# Minibinder variants against an Aha1-like domain

The binder covered a mixed surface on its target, an Activator of Hsp90 ATPase homologue 1/2-like C-terminal domain-containing protein. A loop presented a proline and a phenylalanine, a nearby turn and strand offered threonine and leucine, and a helical flank carried charged side chains. The binder, 79 residues long, met this surface with two helices and the long loop between them. Nothing was measured at the bench: all structures and effects on binding were computed.

Target sequence: MNDTTYTDAELAELDRIARQIDIDAPAERVWELIVRPGWYVNDGAVEADPDLRYEGDVAVVHHPTLGEFRFRTVELDKPRYAAFRWIGTPFRDESTPSTLVEFWIDERDGGGVTLRVVESGFSGLADDPAAWLKEREGNDKGWLAELEAAKVFVEKSAPAPTTRP

Starting binder: GPLTPEQEARIAELKRQLDELIAQIKETAARDGVPPALLPRGPHAIPADEDPDYSPELQALFKEFMAVNKEKYDIEKSN

The two are predicted to dock like this:
């Protein structure tokens, strides 16, 4: 048993992850990546030619050792916002609780963008907060790594940023 | 390039093994009290074959699952 006690307000704050990174590229270049469901399913580097297919409205991304991951697109507001649900793995299906993943692309003064991610709804994954907080902690570290991977990928393949889309 | 008949046969066998391993993982997780929503969701969580919150039996099943997946993936991606 963990001896850490959380208030309801602290648990509500912990029920989400919020991370961001600045990318020296135009919003439309960053959009091309983030609109791709499951671009963050990788081993630390974004795949230029991902193993991605669709089963109806569900995107299926194939990871080399972990198998197939399933995502449903919730909303796209090009070029500034995209939202997805992480709805399946080989061990889980649509009836299993999932989190919501949201991305924002905000243009910076002077060029480039800030890419923000919010993942929320961890408390729905399990009744015991210790269990879903562990999942949150892992995903939080994952977002730090994947946002950096996104920056590297987009900046390596993009021309110099411009001041217009 | 197209897969050879031998590669296709091996992939079919690996798929059968994966289906069996997935069933075994789900059964073992249920016996161990692991909620389905907390089975591995992505590559950045603690590696499932090393997660101390999983029983040794569950860890071993994940290790085998990952190895079988890797073999299948390598066949599909090789030329």
């Amino acid at each position: 048993m963990n001896d850490t006690t959380y208030t309801d307000a602290e648990l509500a704050e912990l029920d989400r992850i919020a991370r961001q990174i600045d990318i020296d590229a135009p919003a439309e270049r960053v959009w091309e990546l983030i609109v791709r469901p499951g671009w963050y399913v990788n081993d630390g580097a974004v795949e230029a030619d991902p193993d991605l297919r669709y089963e109806g409205d569900v995107a299926v991304v194939h990871h080399p050792t972990l198998g197939e991951f399933r995502f449903r697109t919730v909303e796209l507001d090009k070029p500034r916002y995209a939202a997805f649900r992480w709805i399946g793995t080989p061990f889980r299906d649509e009836s299993t609780p999932s989190t919501l993943v949201e991305f924002w692309i905000d243009e910076r003064d002077g060029g480039g963008v800030t890419l923000r991610v919010v993942e929320s709804g961890f408390s729905g994954l399990a009744d015991d907060p210790a269990a879903w907080l562990k999942e949150r902690e892992g995903n939080d570290k994952g977002w730090l790594a994947e946002l950096e991977a996104a920056k590297v990928f987009v900046e390596k393949s993009a021309p110099a940023p411009t001041t217009r889309p | 390039g197209p897969l050879t008949p031998e590669q296709e046969a091996r992939i079919a066998e690996l798929k059968r093994q994966l289906d069996e391993l997935i069933a075994q993982i789900k059964e073992t997780a249920a016996r161990d009290g692991v909620p389905p929503a907390l089975l591995p969701r992505g590559p950045h969580a603690i590696p499932a074959d090393e997660d101390p919150d999983y029983s040794p039996e569950l860890q071993a099943l994940f290790k085998e699952f990952m190895a079988v997946n890797k073999e299948k993936y390598d066949i599909e991606k090789s030329n």

Each mutant was built on the best design so far and compared with it, and only improvements were carried forward.

## p.Ile22Phe/p.Pro40Glu/p.Met66Thr

Introduced into this binder, p.Ile22Phe/p.Pro40Glu/p.Met66Thr was a predicted setback for binding. In the first helix, binder Phe22 still lay against target Pro90 and Phe91. In the loop, binder Glu40 traded packing on target Phe91 for a salt bridge to Arg92, but sat near the like charge of target Glu135. In the second helix, binder Thr66 no longer reached target Leu66. Lost hydrophobic contact may have outweighed the new ion pair.

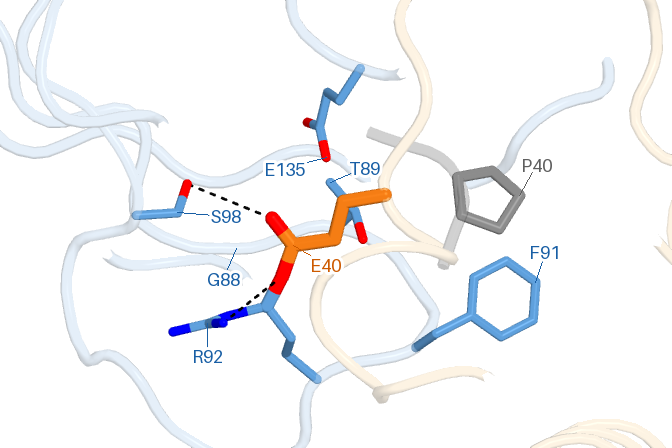
p.Pro40Glu, with the old side chain gray, the new one orange, and target residues including Phe91, Arg92 and Glu135 blue. Throughout, dashed lines are the polar contacts of just the one model drawn; the text counts only contacts that most of the models share.

## p.Phe65Lys

In mutant p.Phe65Lys, predicted target binding was preserved. The ring of binder Phe65, in the second helix, had rested on target Leu66, Pro90 and Phe91. Lysine gave up that packing and hydrogen-bonded to the backbone of target Leu66, which perhaps compensated.

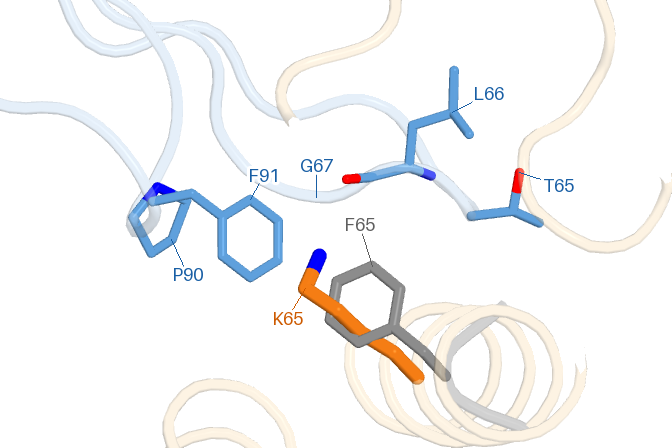
p.Phe65Lys beside target Leu66, Pro90 and Phe91.

## p.Leu38His/p.Arg41Lys/p.Met66Arg

The computed effect of p.Leu38His/p.Arg41Lys/p.Met66Arg on binding was neutral. In the binder loop, His38 lost leucine's hold on target Leu125, Ala126, Ala131 and Glu135. Binder Lys41 kept only packing against target Trp86, without arginine's salt bridges to target Glu119 and Glu135. Binder Arg66 covered target Thr65 and Leu66 as methionine had. The contacts did not explain why these losses cost so little.

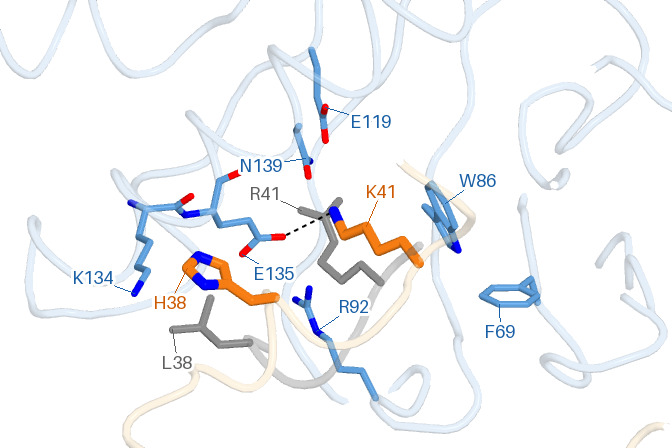
p.Arg41Lys and p.Leu38His with target Trp86, Arg92, Glu119 and Glu135.

## p.Arg41Val

By prediction, p.Arg41Val likely left complex formation unaffected. Valine touched target Leu66 in place of the whole polar network of binder Arg41. Arginine had also sat close to the positive target Arg92, so repulsion and the cost of shedding water may have offset its salt bridges.

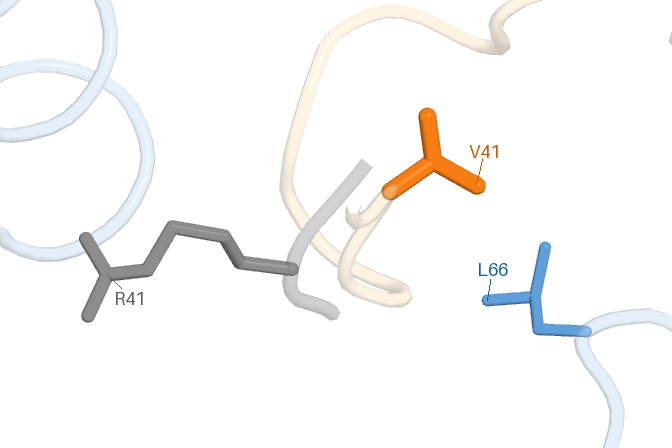
p.Arg41Val near target Leu66, with the old binder laid onto the new pose.

## p.Ile22Arg/p.Ile25Trp/p.Asn69Tyr

Where p.Ile22Arg/p.Ile25Trp/p.Asn69Tyr was made, predicted affinity fell sharply. Binder Ile22 and Ile25 had both pressed on target Phe91, while binder Asn69 had hydrogen-bonded to the backbone of target Thr65. The mutant could not be placed reliably, so its contacts were unknown. Added charge and bulk plausibly spoiled a close fit, but no single mutation could be blamed.

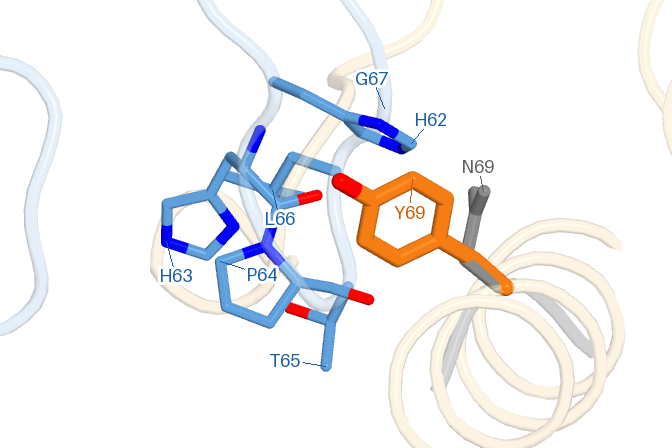
p.Asn69Tyr near target His62, Pro64 and Thr65, with the mutant laid onto the earlier design's pose.

## p.Leu38Tyr

Applied to this binder, p.Leu38Tyr yielded predicted binding equivalent to the best design so far. Of leucine's partners, the tyrosine kept only target Ala131. Elsewhere, binder Tyr73 gained a hydrogen bond to target Glu47, and binder Lys77 to the backbone of target Asp49. Leucine's broad packing again appeared dispensable.

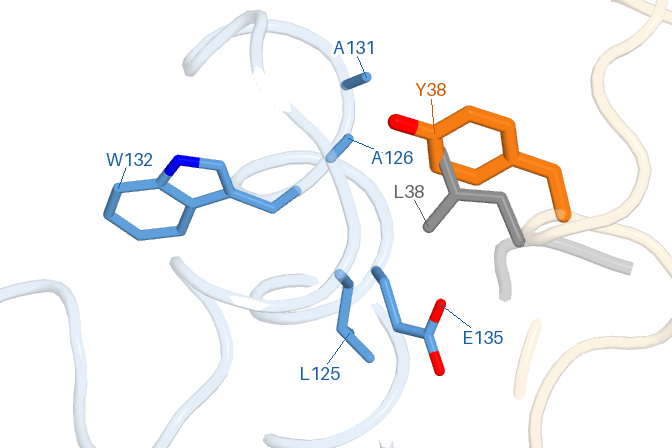
p.Leu38Tyr with target Leu125, Ala126, Ala131 and Glu135.

## p.Met66Arg

Introduced alone, p.Met66Arg was a neutral change for modelled binding. Arginine stayed against target Thr65 but let go of target Leu66. Its aliphatic stem probably replaced enough of methionine's surface to be tolerated.

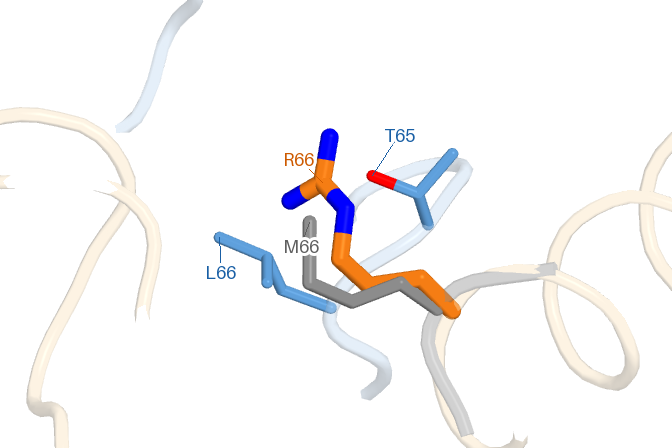
p.Met66Arg beside target Thr65 and Leu66.

## p.Ile25Val

Mutant p.Ile25Val was expected to preserve target binding. Valine, also branched and nonpolar but one carbon smaller, still reached target Phe91 from the first helix. The extra carbon evidently mattered little in this background.

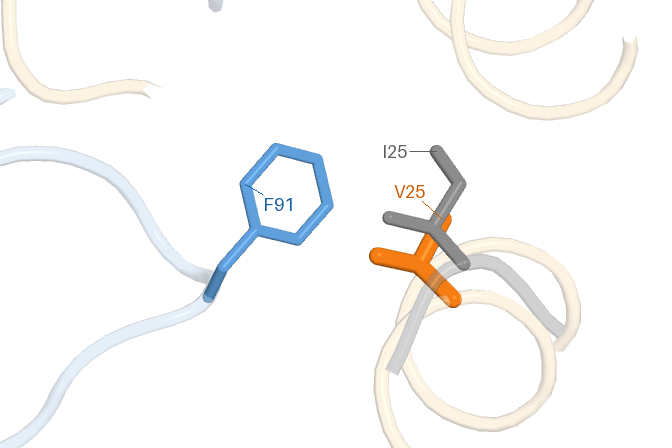
p.Ile25Val beside target Phe91.

## p.Leu39Arg/p.Asp53Leu/p.Lys72Gln

The predicted effect of p.Leu39Arg/p.Asp53Leu/p.Lys72Gln on binding was detrimental. In the loop, binder Leu39 had covered target Phe91 and made a backbone hydrogen bond to target Arg92. Arginine instead engaged target Glu135 and Asn139, and the binder shifted. Binder Leu53 still touched target Lys134 but could not keep aspartate's salt bridge, while binder position 72 only grazed target His62 before and after. The loop mutations were therefore the likelier causes.

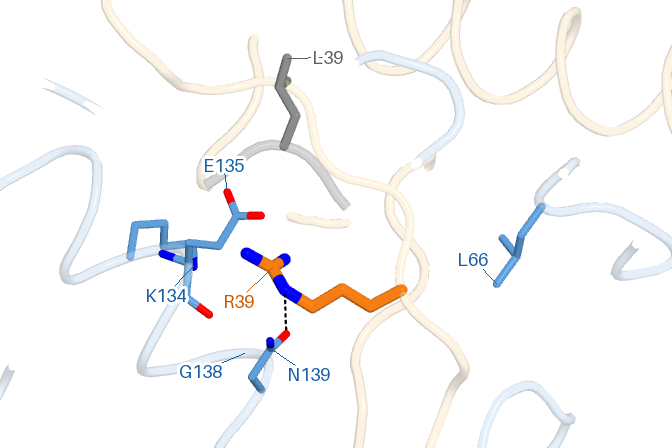
p.Leu39Arg with target Glu135 and Asn139, the old binder laid onto the new pose.

## p.Ile46Asp/p.Met66Thr/p.Lys72Tyr

As modelled, p.Ile46Asp/p.Met66Thr/p.Lys72Tyr likely made no difference to complex formation. Binder Ile46 had only brushed target Lys134, and aspartate found no lasting partner. Binder Thr66 again lost target Leu66, whereas binder Tyr72 lay against target His62 and hydrogen-bonded to target Glu68. Binder Asn69 switched its hydrogen bonding from target Thr65 to His62 and His63. Gains and losses may have cancelled.

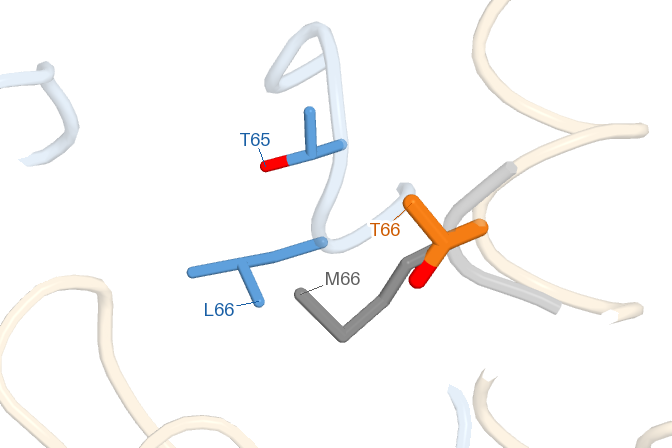
p.Met66Thr beside target Thr65 and Leu66.

## p.Asp19Ala/p.Arg41Gly/p.Met66Arg

Where p.Asp19Ala/p.Arg41Gly/p.Met66Arg was made, computed affinity was preserved. Binder position 19 had no stable target contact either way, and binder Arg66 kept methionine's packing while hydrogen-bonding to target Thr65. Binder Gly41 merely skimmed target Phe69, Trp86, Thr89 and Arg92, further suggesting that arginine's network gave little net benefit. The starting binder remained the best design so far.

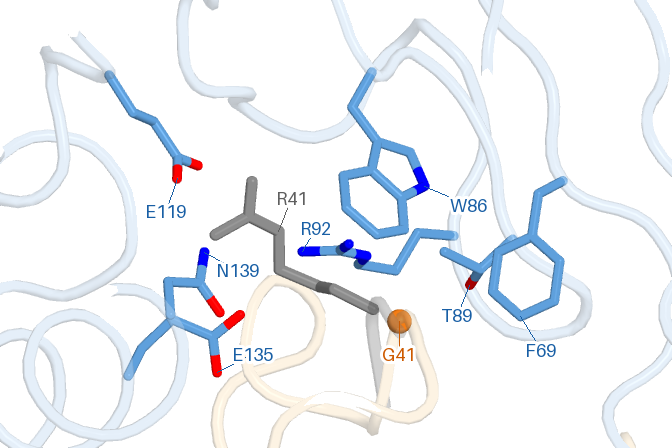
p.Arg41Gly with target Trp86, Arg92, Glu119 and Glu135.

## p.Pro35Leu/p.Leu38Asn/p.Arg41Gly

Applied to this binder, p.Pro35Leu/p.Leu38Asn/p.Arg41Gly yielded tighter predicted binding, and all three mutations were carried forward. Binder Leu35 settled on target Ala131, whereas proline had hardly reached the target. Binder Asn38 replaced leucine's packing with hydrogen bonds to target Glu135 and the Ala131 backbone. Binder Gly41 again made only glancing contact, but nearby Pro43 gained packing on target Asn139, Gly142 and Trp143.

Removing a proline and adding a glycine may have let the loop fit the target helix better. The credit belonged to the combination, since glycine had brought no gain alongside other mutations.

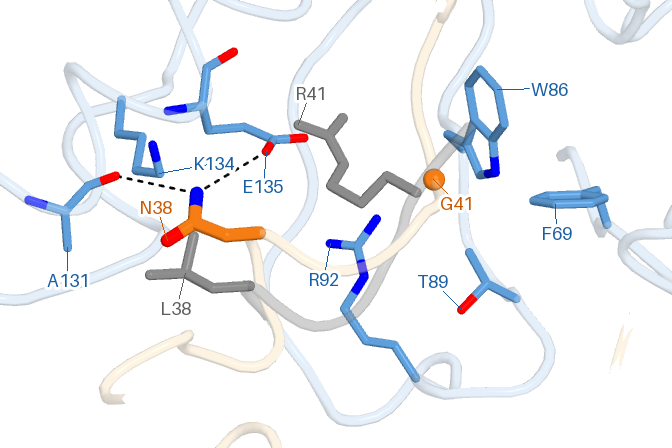
p.Arg41Gly and p.Leu38Asn with target Trp86, Arg92, Ala131 and Glu135.

## p.Ile22Val/p.Ile25Val/p.Lys70Asn

Introduced into the updated binder, p.Ile22Val/p.Ile25Val/p.Lys70Asn was a large setback for predicted binding. Both valines still touched target Phe91. In the second helix, binder Asn70 engaged target His62 and Pro64 but lost lysine's packing on target Thr65. Binder Asn69 also lost its hydrogen bond to target Thr65, and binder Phe65 left target Leu66. Since p.Ile25Val had earlier been neutral alone, trimming both isoleucines or disturbing the second helix seemed more plausible causes.

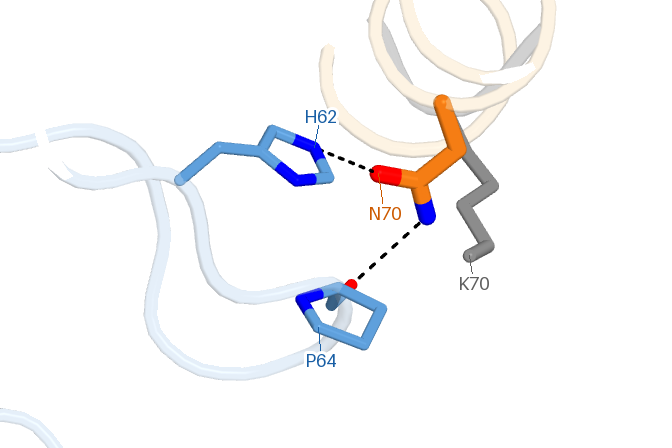
p.Lys70Asn with target His62 and Pro64, the old binder laid onto the new pose.

## p.Ala45Met

In mutant p.Ala45Met, predicted target binding was enhanced, and the mutation was kept. Alanine at this binder loop position had made no persistent contact, while methionine reached target Leu66 and Phe69. This single change isolated the gain, which probably came from a long, flexible side chain covering hydrophobic strand surface that a methyl group could not reach.

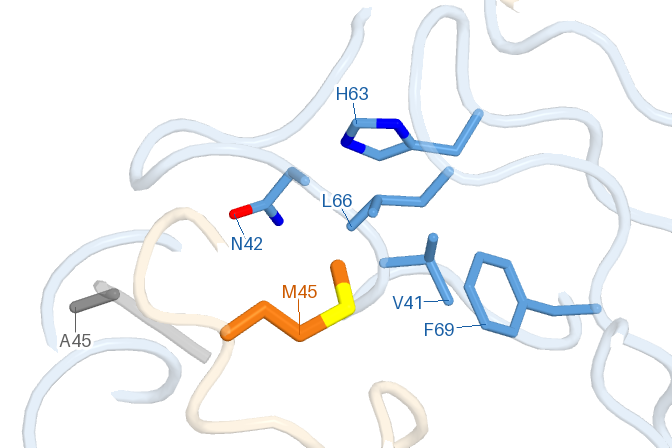
p.Ala45Met with target Leu66 and Phe69, the old binder laid onto the new pose.

## p.Pro40Ile

By prediction, p.Pro40Ile likely left complex formation unaffected. Isoleucine kept proline's contacts with target Leu66 and Phe91 and added target Phe69. The binder loop also gained backbone hydrogen bonds to target Tyr40 and Asn42. Losing proline's rigidity may have offset these additions, and the proline was retained.

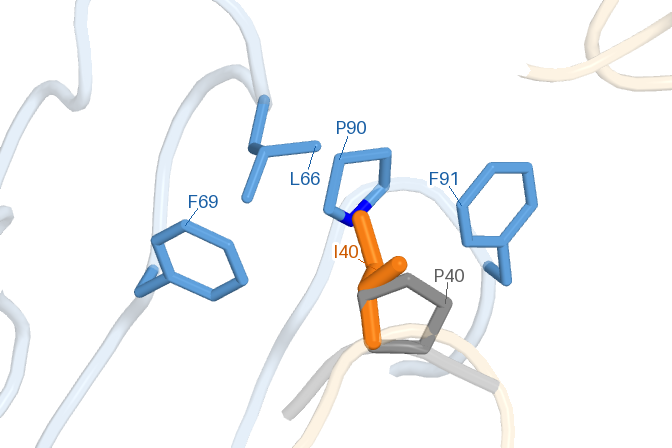
p.Pro40Ile with target Leu66, Phe69, Pro90 and Phe91.

## p.Lys26Met/p.His44Asn/p.Met66Asn

Where p.Lys26Met/p.His44Asn/p.Met66Asn was made, expected affinity dropped steeply. Binder Lys26 had leaned on target Phe91, binder His44 on target Gly142, and binder Met66 on target Thr65 and Leu66. No trustworthy arrangement emerged for the mutant. Short, polar asparagines may have been poor replacements for those packing surfaces, but the cause stayed unresolved.

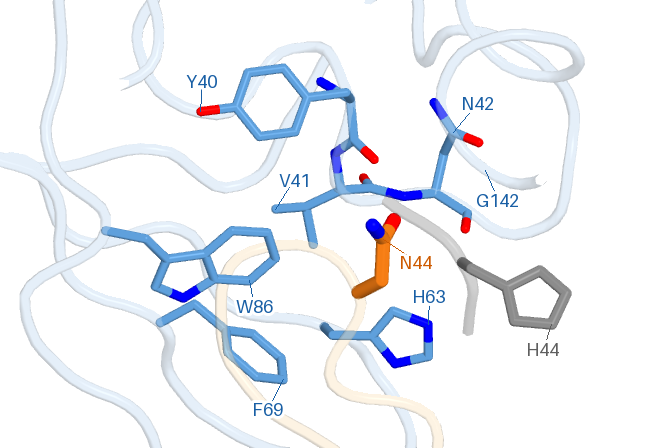
p.His44Asn with target Tyr40, Asn42 and Gly142, the mutant laid onto the earlier design's pose.

## p.Gly42Val/p.His44Trp/p.Lys70Val

Applied to this binder, p.Gly42Val/p.His44Trp/p.Lys70Val yielded much looser predicted binding. Binder Val42 met target Tyr40, Val41, Phe69 and Phe71, where glycine had scarcely touched the target. Binder Trp44 left target Gly142 and only grazed Asn139, while binder Val70 stayed on target Thr65. Binder Met45 and Met66 both lost target Leu66, so the added bulk may have displaced more useful packing.

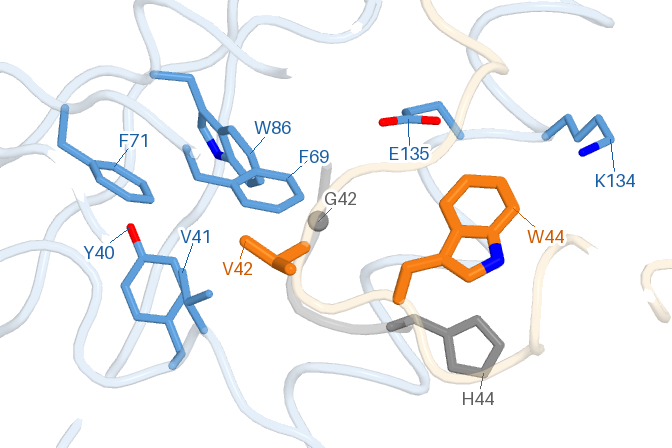
p.Gly42Val and p.His44Trp with target Tyr40, Val41, Phe69 and Phe71.

## The best design and what the predictions favored

The best design overall carried p.Pro35Leu/p.Leu38Asn/p.Arg41Gly/p.Ala45Met. It was predicted to bind far better than the start, with a confidently modelled interface.

Final binder: GPLTPEQEARIAELKRQLDELIAQIKETAARDGVLPANLPGGPHMIPADEDPDYSPELQALFKEFMAVNKEKYDIEKSN

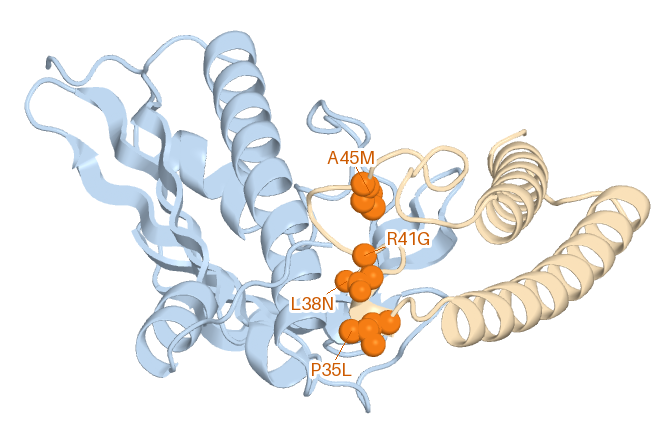
The whole final complex, with the target pale blue, the binder pale orange and side chains that differ from the start as orange spheres.

The predictions favored nonpolar cover for target Phe91, supplied by binder Ile22, Ile25, Leu39, Pro40, Phe62, Phe65 and the stem of Lys26, although lysine was tolerated at position 65. Binder Met66, Asn69, Lys70 and Tyr73 held the target stretch from His62 to Leu66 through packing and a hydrogen bond to its backbone. Complementary charges paired binder Asp53 with target Lys134 and binder Lys77 with target Asp51.

In the binder loop, they favored a long hydrophobic side chain at position 45 against target Leu66 and Phe69. They also favored leucine at 35, asparagine at 38 and glycine at 41 as a set, with binder Pro43 and His44 resting on the target helix. Extra contacts alone did not guarantee a gain.

The warnings all came from combined mutations, so each was tentative. The predictions argued against charge at binder positions 39 and 40, charge or bulk at 22 and 25, and shrinking both of those isoleucines at once. They also disfavored crowding Gly42, replacing His44 and disturbing the grip of Asn69 and Lys70 on target Thr65.